The target is a bacterial BFN domain-containing protein, possibly a single domain of it: MVKRVIEVKVLGFARDKERDAPILLLEEEGEARRVLPIWIGEYEADAIIRGLNNLPYPRPLTHELIVSIIKGLGFELMKVEVTKLVNGTYYANIVLRKDNTIYEIDSRPSDAIALASIVKAPIYVSEDVMESSSIKIDIEENREMDVRKYLRNVNPEDFGETEL

Starting nanobody, numbered sequentially along the chain: EVQLVESGGGLVQPGGSLTLSCAASGSNFGYYDFAWYRQAPGKKRELVAGITVARRTNYMDSVKGRFTISRDNAKNSVYLQMNSLRAEDTAVYYCAARLWYDWDDPDYWGQGTLVTVSS

Modelled complex:
């Protein structure tokens, strides 16, 4: 099968009250606008928000430090990709370039997406992951709100996560 | 947490425009989702527009294409640009906030600003 990827943007976040954990919401660009929920850690959610909103930090935090190391070594962060779901765990790649060479670094989706948010790099999800794990909601007005209502009634074990 | 003060309401003719502002005080503005709600006399309060920490927006159907919600993290402010106003838009408009982490109805509300659309 030819592996295809779909560009997504961060739609927002939800909260799993039972597990006391953030849920990252990724929305597909284009007509289908599928939403992929990923259970993540609080610190990684915070890093994504800091990146998305350019929030200030007095000293480099871990994700910002990683970006500084990448750039300081002469690499460009090209994109991140959520590549597969294996036994309830999502896998991702951070795609770097230096000169004419491409490097793929294994990562949790939460960390990869935080780095992408800081540098404003595109985020992709494989078609297989989107097909198997996304929510498609037929409400156009309040998509985030409707996704949140849906997620209140789901079992988190029916979805993948980045955290243990 | 956060205190919200709306301004910019008033009397406007049909087809006119208004900009509502919501000044937020307190820390951590960038960690809140914000929304505008409205309540007309004798009606239930309804969600008009929302904006997330990721700057993604949503709108009720009747205002799509006419209203624009925005946030300015540097000024700790949320705005609702209202164009092509109609009599049906007459209501008290409320700014509301919740932490990005919460699911429940907004915990923080302003006192509201009146918008009247009348000839």
């Amino acid at each position: 099968m030819v592996k295809r990827v779909i560009e997504v943007k961060v739609l927002g976040f939800a909260r799993d009250k039972e597990r006391d954990a953030p849920i990252l919401l990724l929305e597909e660009e284009g007509e289908a606008r599928r939403v992929l929920p990923i259970w993540i850690g609080e610190y990684e959610a915070d890093a994504i928000i800091r990146g998305l909103n350019n929030l200030p930090y007095p000293r480099p935090l871990t994700h910002e430090l990683i970006v500084s190391i990448i750039k300081g070594l002469g690499f460009e962060l090209m994109k991140v990709e959520v590549t597969k779901l294996v036994n309830g765990t999502y896998y991702a790649n951070i795609v770097l370039r230096k000169d004419n060479t491409i490097y793929e670094i294994d990562s949790r989706p939460s960390d990869a997406i935080a780095l992408a948010s800081i540098v404003k790099a595109p985020i992709y999800v494989s078609e297989d992951v989107m097909e198997s794990s996304s929510i498609k909601i037929d409400i156009e007005e309040n998509r985030e709100m409707d996704v949140r209502k849906y997620l209140r009634n789901v079992n988190p074990e029916d979805f993948g996560e980045t955290e243990l | 947490e956060v205190q919200l003060v709306e301004s910019g309401g008033g009397l406007v003719q049909p087809g006119g425009s208004l900009t509502l502002s919501c000044a937020a005080s307190g820390s951590n503005f960038g960690y809140y989702d914000f929304a505008w709600y409205r309540q007309a006399p004798g009606k239930k309060r309804e969600l008009v527009a929302g904006i997330t920490v990721a700057r993604r927006t949503n709108y009720m159907d009747s205002v799509k294409g006419r209203f624009t919600i925005s946030r300015d993290n540097a000024k700790n402010s949320v705005y609702l640009q209202m164009n092509s106003l109609r009599a049906e838009d007459t209501a008290v408009y409320y700014c509301a906030a919740r932490l990005w982490y919460d699911w429940d109805d907004p915990d923080y509300w302003g006192q509201g600003t009146l918008v009247t659309v009348s000839s």

All structures, and all calls on whether a change strengthened, weakened or preserved binding, were computed rather than measured.

## Design 1: Y101Q

Tyr101, in the binder's CDR3, lay against target Arg15 and hydrogen-bonded to it. Replacing it with glutamine was predicted to leave binding about the same, so the starting nanobody remained the running best. Gln101 kept both interactions and added a hydrogen bond to target Glu42. A polar side chain could apparently stand in for the aromatic ring here.

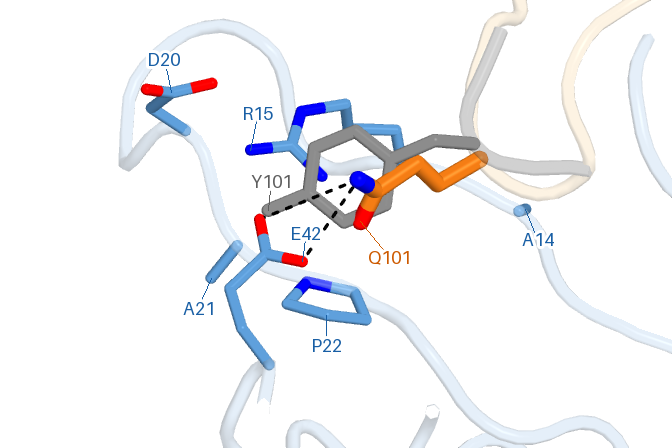
Y101Q near target Arg15, Asp20 and Glu42, with the old side chain gray, the new one orange and target residues blue. Throughout, dashed lines are the polar contacts of just the one model drawn; the description keeps to bonds found in a majority of the models.

## Design 2: T52H

Thr52 in CDR2, which hydrogen-bonded to the backbone of target Leu11 and touched target Glu144, became histidine. The design was predicted to bind far worse and was dropped. It could not be placed reliably on the target. A plausible reading is that an imidazole ring was too bulky for a position so close to the target's backbone.

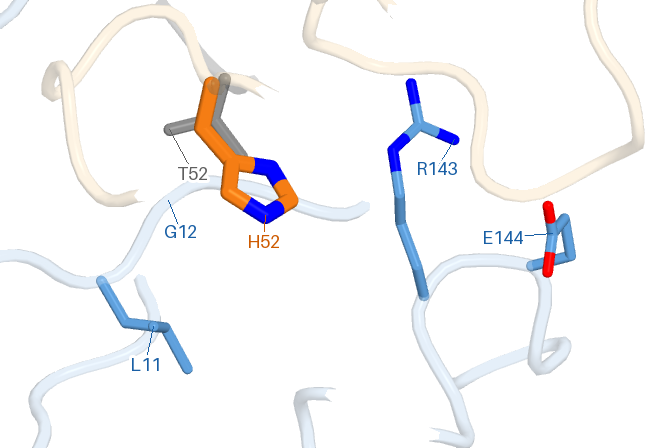
T52H beside target Leu11, Gly12 and Glu144.

## Design 3: G30S/W103I

Gly30 in CDR1 made a backbone hydrogen bond to target Asn53. Trp103 in CDR3 spread across target Ala14, Arg15, Lys17, Arg148 and Arg152. Changing them to serine and isoleucine was computed to be roughly neutral, and neither was kept.

Ser30 touched target Asn53 and Leu55 in place of the hydrogen bond. Ile103 lost target Arg148 and the indole's hydrogen bond to the Arg15 backbone but retained the other contacts, suggesting that the full tryptophan ring was not essential in this pose.

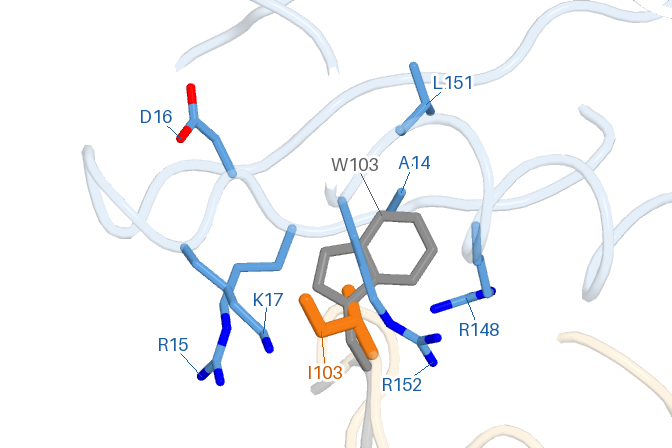
W103I among target Ala14, Arg15, Lys17, Arg148 and Arg152.

## Design 4: G30R/V53D

Charges were introduced at binder Gly30 and Val53. Both had made backbone hydrogen bonds to target Asn53, and the valine, in CDR2, also nestled against target Phe13 and Ile49. The pair was expected to reduce affinity sharply and was discarded. No trustworthy bound structure emerged. Burying a carboxylate against hydrophobic residues is costly, which makes Asp53 the natural suspect, although Arg30 may have contributed.

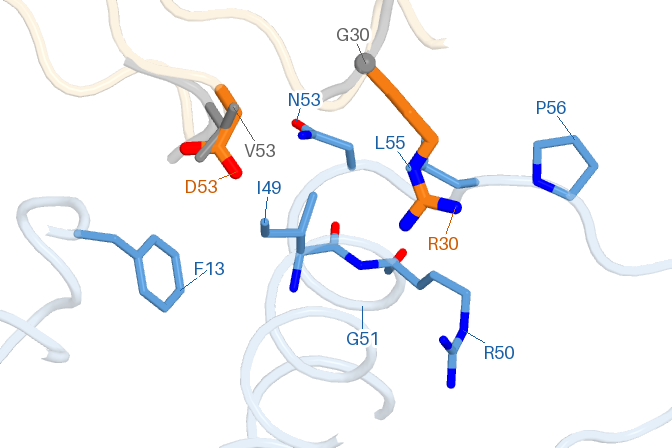
G30R/V53D laid onto the earlier design's pose, near target Phe13, Ile49, Asn53 and Leu55.

## Design 5: R56Q/R98Y

Two binder arginines were replaced. Arg56 in CDR2 touched target Leu11 and formed a salt bridge with target Glu27, though it also lay near target Arg33. Arg98 in CDR3 sat close to the like charge of target Arg148. Predicted binding hardly moved, and the running best stayed.

Gln56 rested against target Lys9 and Leu11, while Tyr98 made no stable contact. Binder Asp102 gained a salt bridge to target Lys17, and binder Tyr31 lost its hydrogen bond to target Asp46. Lost attraction and relieved repulsion may have cancelled.

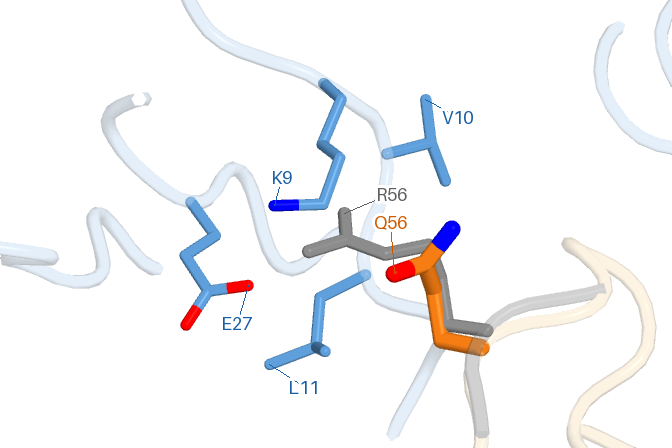
R56Q with target Lys9, Val10, Leu11 and Glu27.

## Design 6: V53Y

Binder Val53, seated against target Phe13 and Ile49, was changed on its own to tyrosine. This was computed to be highly unfavorable, so valine stayed. There was no dependable pose to inspect, but the site probably had room for a small branched side chain and too little for a phenol ring.

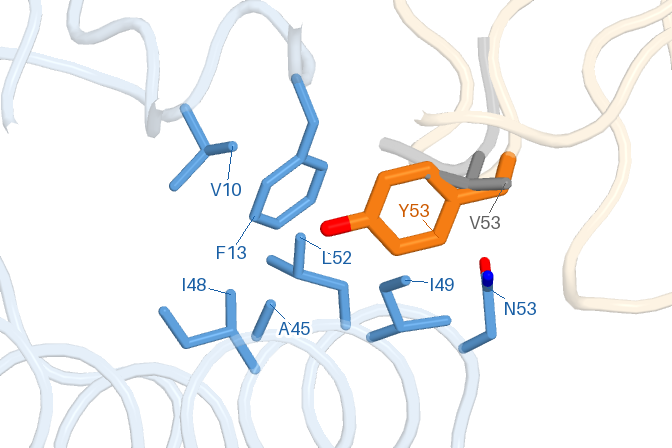
V53Y laid onto the earlier design's pose, among target Val10, Phe13, Ile49 and Leu52.

## Design 7: R98T

Binder Arg98, the neighbor of target Arg148, was shortened to threonine. The design was predicted to bind better and became the running best.

Thr98 only grazed target Arg15, but the whole pose shifted. The backbones of binder Leu99 and Trp100 gained hydrogen bonds to Arg15, and binder Tyr31 reached target Arg50. In exchange, the binder lost hydrogen bonds from Gly30 and Tyr31, along with the salt bridge from its Asp33 to target Arg148. Relief of charge repulsion probably helped. Since tyrosine also removed that charge in design 5 without a net gain, either threonine's small size mattered too or R56Q had masked the benefit.

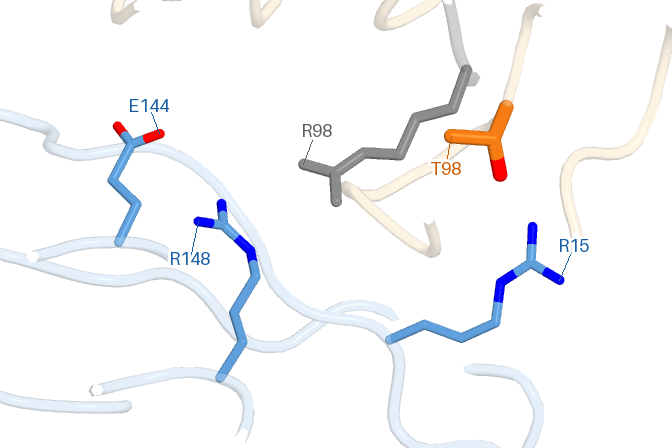
R98T near target Arg15, Glu144 and Arg148.

## Design 8: Y31W/L99G

Tyr31 in CDR1 covered target Asp46, Ile49, Arg50 and Leu55, while Leu99 in CDR3 bonded through its backbone to target Arg15. With tryptophan and glycine in their places, the nanobody was predicted to bind much worse, and both were rejected.

Trp31 touched target Ala45, Asp46 and Ile49 but left Arg50 and Leu55. Gly99 made no lasting contact, and binder Trp100 and Asp107 also lost their bonds to target Arg15, though some contacts formed elsewhere. Glycine may have loosened CDR3, or the larger ring may have displaced CDR1.

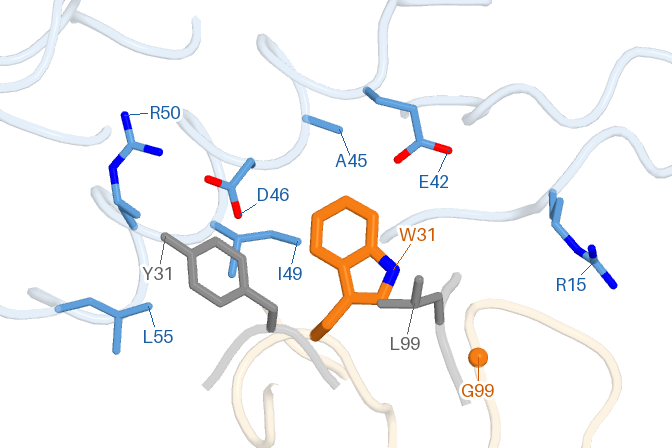
Y31W/L99G with target Arg15, Ala45, Asp46 and Ile49.

## Design 9: Y31E/Y59F

Binder Tyr31, lying over target Asp46 and Ile49, became glutamate. Tyr59 in CDR2, which just brushed target Asn142, became phenylalanine. A large loss of affinity was predicted, and the pair was set aside. The complex was too uncertain to read contacts from. Glu31 seems the likelier cause, as it would trade aromatic packing for a negative charge beside target Asp46, but it was not tested alone.

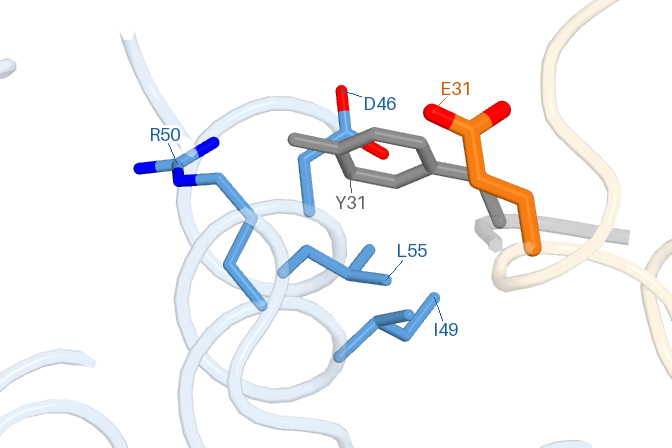
Y31E beside target Asp46, Ile49, Arg50 and Leu55.

## Design 10: Y101R

In the running best, binder Tyr101 leaned on target Met145 and Arg148. Arginine at this position was computed to be unfavorable, so tyrosine stayed.

Arg101 contacted target Gly12, Phe13 and Arg148, with hydrogen bonds to the latter two, and binder Gly30 regained its bond to target Asn53. Those additions do not explain a loss. The cost may have come from placing a positive charge beside target Arg148 without an acidic partner.

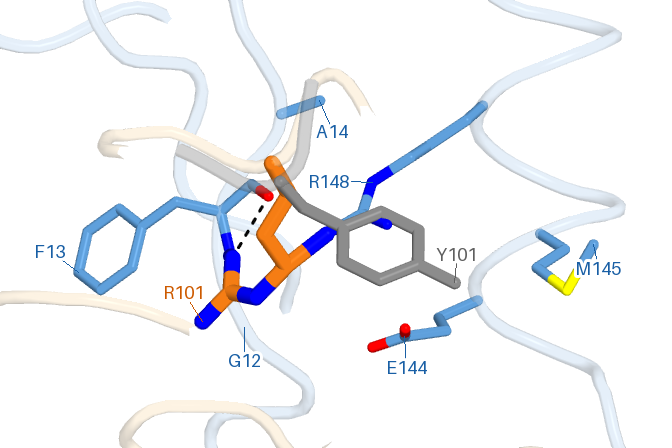
Y101R among target Gly12, Phe13, Met145 and Arg148.

## Design 11: G30F

Binder Gly30, in only glancing contact with target Ile49, Asn53 and Leu55, was replaced by phenylalanine. The substitution was expected to reduce affinity and was not retained.

Phe30 settled on target Leu55. Although hydrogen bonds appeared elsewhere, binder Tyr31 lost target Arg50 and Leu55, and binder Val53 lost target Ile49. The new ring seems to have made its contact at the expense of existing packing.

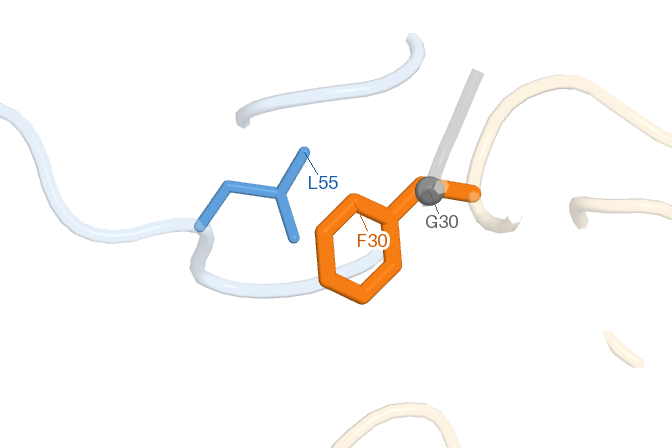
G30F next to target Leu55.

## Design 12: T52N/Y101R

Binder Thr52, by now only skimming target Leu11 and Glu144, became asparagine. Binder Tyr101, against target Met145 and Arg148, again became arginine. Together they were expected to enhance affinity, and both entered the running best.

Asn52 hydrogen-bonded to target Glu144 and the Leu11 backbone. Arg101 lay along target Arg15 and formed salt bridges with target Asp20 and Glu42. Binder Asp33 recovered its bridge to target Arg148, while binder Leu99, Trp100 and Asp107 gave up bonds to target Arg15. Because Y101R alone had been unfavorable, the gain depended on T52N, perhaps through its own hydrogen bonds or by favoring a pose in which Arg101 found acidic partners.

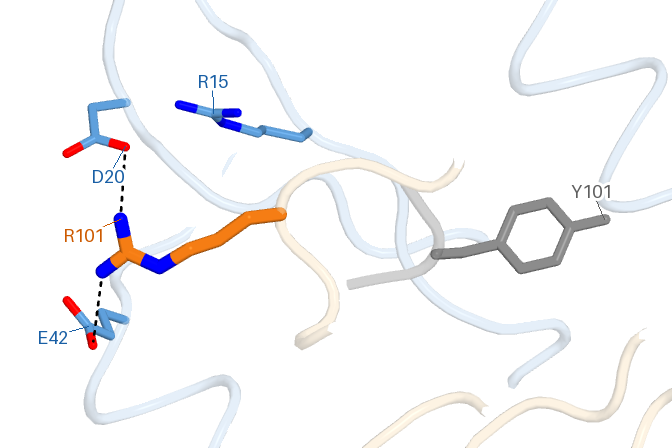
Y101R near target Arg15, Asp20 and Glu42, with the old binder laid onto the new pose.

## Design 13: Y31F/R55N

Binder Tyr31 touched target Asp46, Ile49 and Leu55 and hydrogen-bonded to target Arg50. Arg55 in CDR2 scarcely reached target Asn53. Swapping them for phenylalanine and asparagine was computed to be favorable, making this the running best.

Phe31 kept its neighbors except Arg50, and Asn55 remained peripheral. Binder Asp104 gained a salt bridge to target Lys17, while some contacts with target Glu141 and Asn142 disappeared. The tyrosine hydroxyl seemed dispensable, but the contacts do not clearly explain the gain or assign it to either substitution.

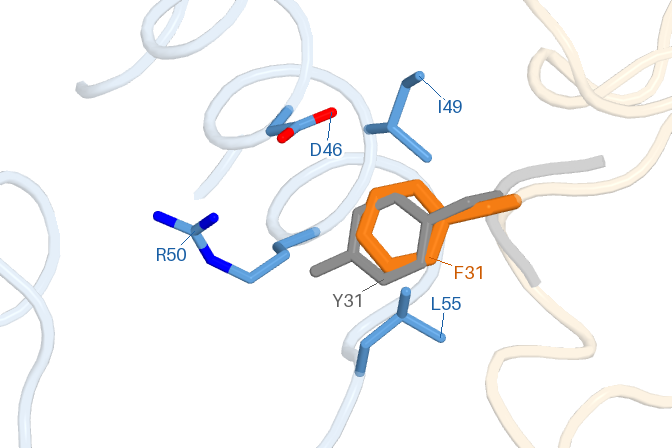
Y31F with target Asp46, Ile49, Arg50 and Leu55.

## Design 14: N52H

Histidine replaced binder Asn52, which bridged target Glu144 and the Leu11 backbone. Predicted affinity fell steeply, so asparagine was retained. As in design 2, no convincing binding mode was found. The same outcome in two backgrounds supports the idea that this position needs a compact polar side chain.

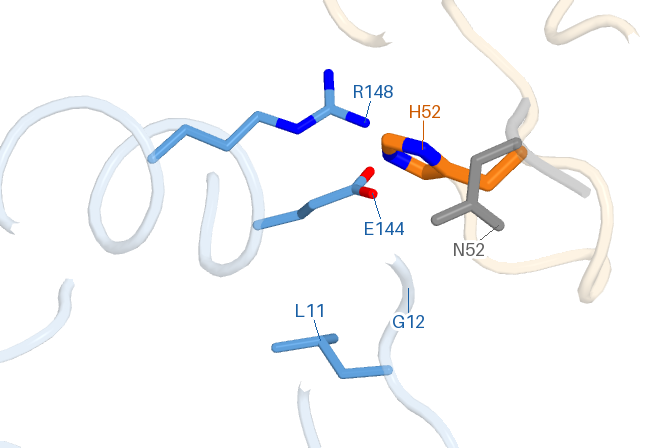
N52H laid onto the earlier design's pose, near target Leu11, Gly12, Glu144 and Arg148.

## Design 15: R56I/D104T

Binder Arg56 touched target Leu11, hydrogen-bonded to the target's Val10 backbone and paired with its Glu27. Asp104 in CDR3 paired with target Lys17. With isoleucine and threonine there, the design was predicted to bind worse and was dropped.

Ile56 kept only the Leu11 contact, and Thr104 had no steady partner. Losing the salt bridges is the likely reason, though the share of each substitution is unknown.

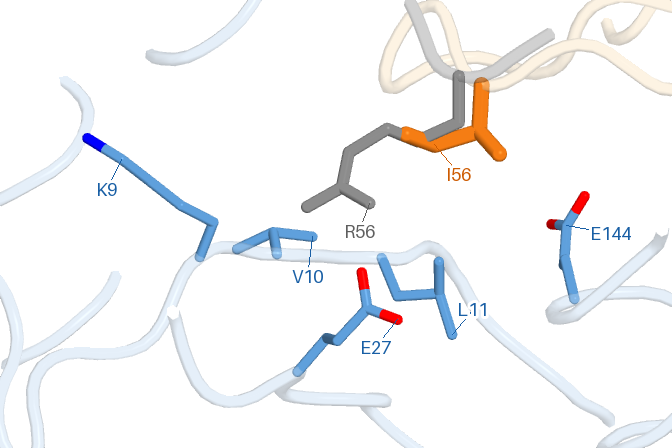
R56I beside target Val10, Leu11 and Glu27.

## Design 16: R101P/W103F

In CDR3, Arg101 bridged target Asp20 and Glu42, and Trp103 rested on target Arg148 and Arg152. Substituting proline and phenylalanine was computed to be unfavorable, leaving the running best unchanged.

Pro101 touched target Phe13 and Arg148 and made a backbone hydrogen bond with target Arg15, but could not replace the salt bridges. Phe103 reached only Arg152, and binder Asp102 switched from target Arg15 to Lys17. Lost charge pairing, a constrained backbone and the smaller ring could all have contributed.

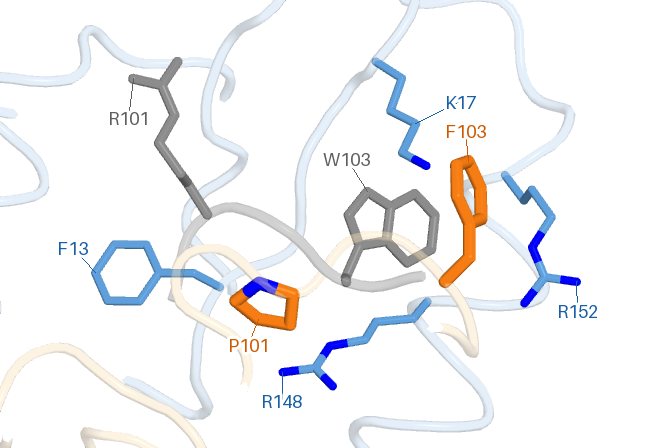
R101P/W103F near target Phe13, Lys17, Arg148 and Arg152, with the old binder laid onto the new pose.

## Design 17: V53W/N58H

In CDR2, Val53, against target Phe13 and Ile49, became tryptophan. Asn58, in faint contact with target Asn142 and Met145, became histidine. The combination was expected to reduce affinity greatly and was not kept. Its position on the target could not be established. Crowding by Trp53 would agree with the V53Y result, although an effect of His58 cannot be excluded.

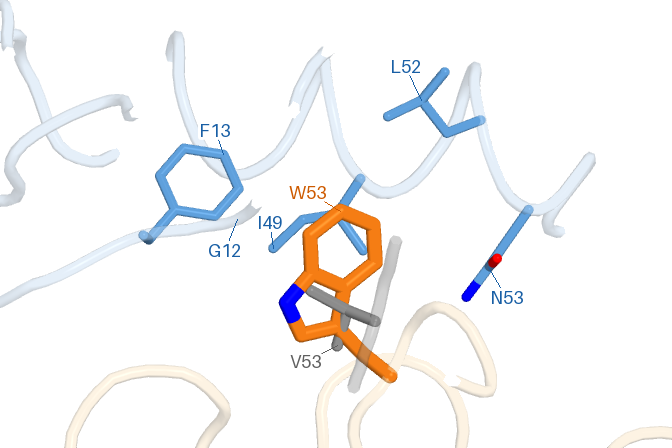
V53W laid onto the earlier design's pose, among target Phe13, Ile49, Leu52 and Asn53.

## What the predictions favor

The best overall was design 13, which carried Y31F/T52N/R55N/R98T/Y101R. It was predicted to bind far better than the starting nanobody, with a confidently modelled interface.

Its sequence: EVQLVESGGGLVQPGGSLTLSCAASGSNFGFYDFAWYRQAPGKKRELVAGINVANRTNYMDSVKGRFTISRDNAKNSVYLQMNSLRAEDTAVYYCAATLWRDWDDPDYWGQGTLVTVSS

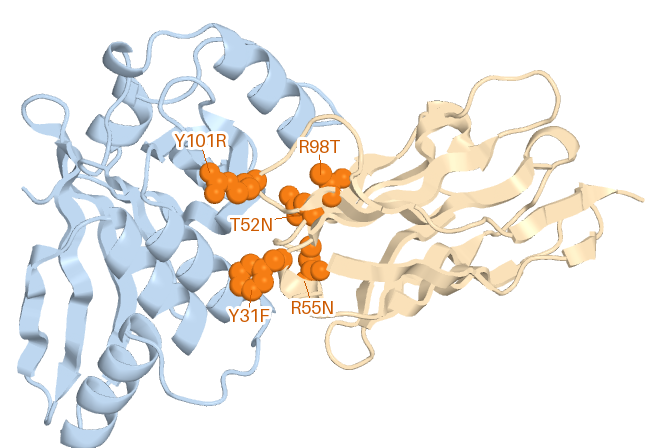
The final complex, with the target pale blue, the binder pale orange and side chains that differ from the start as orange spheres.

The predictions favored a closely fitted hydrophobic center around target Phe13 and Ile49. The binder supplied it with a small branched Val53, a single aromatic ring at Phe31, and Trp100, which also reached target Pro22 and Ala45 but was never varied.

Around that center, they favored matched polar partners. Binder Asn52 bonded to target Leu11 and Glu144, and binder Arg101 paired with target Asp20 and Glu42, though this arginine was favored only alongside Asn52. Salt bridges from binder Arg56 and Asp104 to target Glu27 and Lys17, respectively, appeared worth keeping. At binder position 98, small, neutral threonine was preferred to an arginine near target Arg148.

The clearest things to avoid in the binder were histidine at 52, large aromatics at 53 and phenylalanine at 30. Acidic residues at 31 or 53, tryptophan at 31, glycine at 99 and proline at 101 also looked risky, though each was seen only together with a second substitution.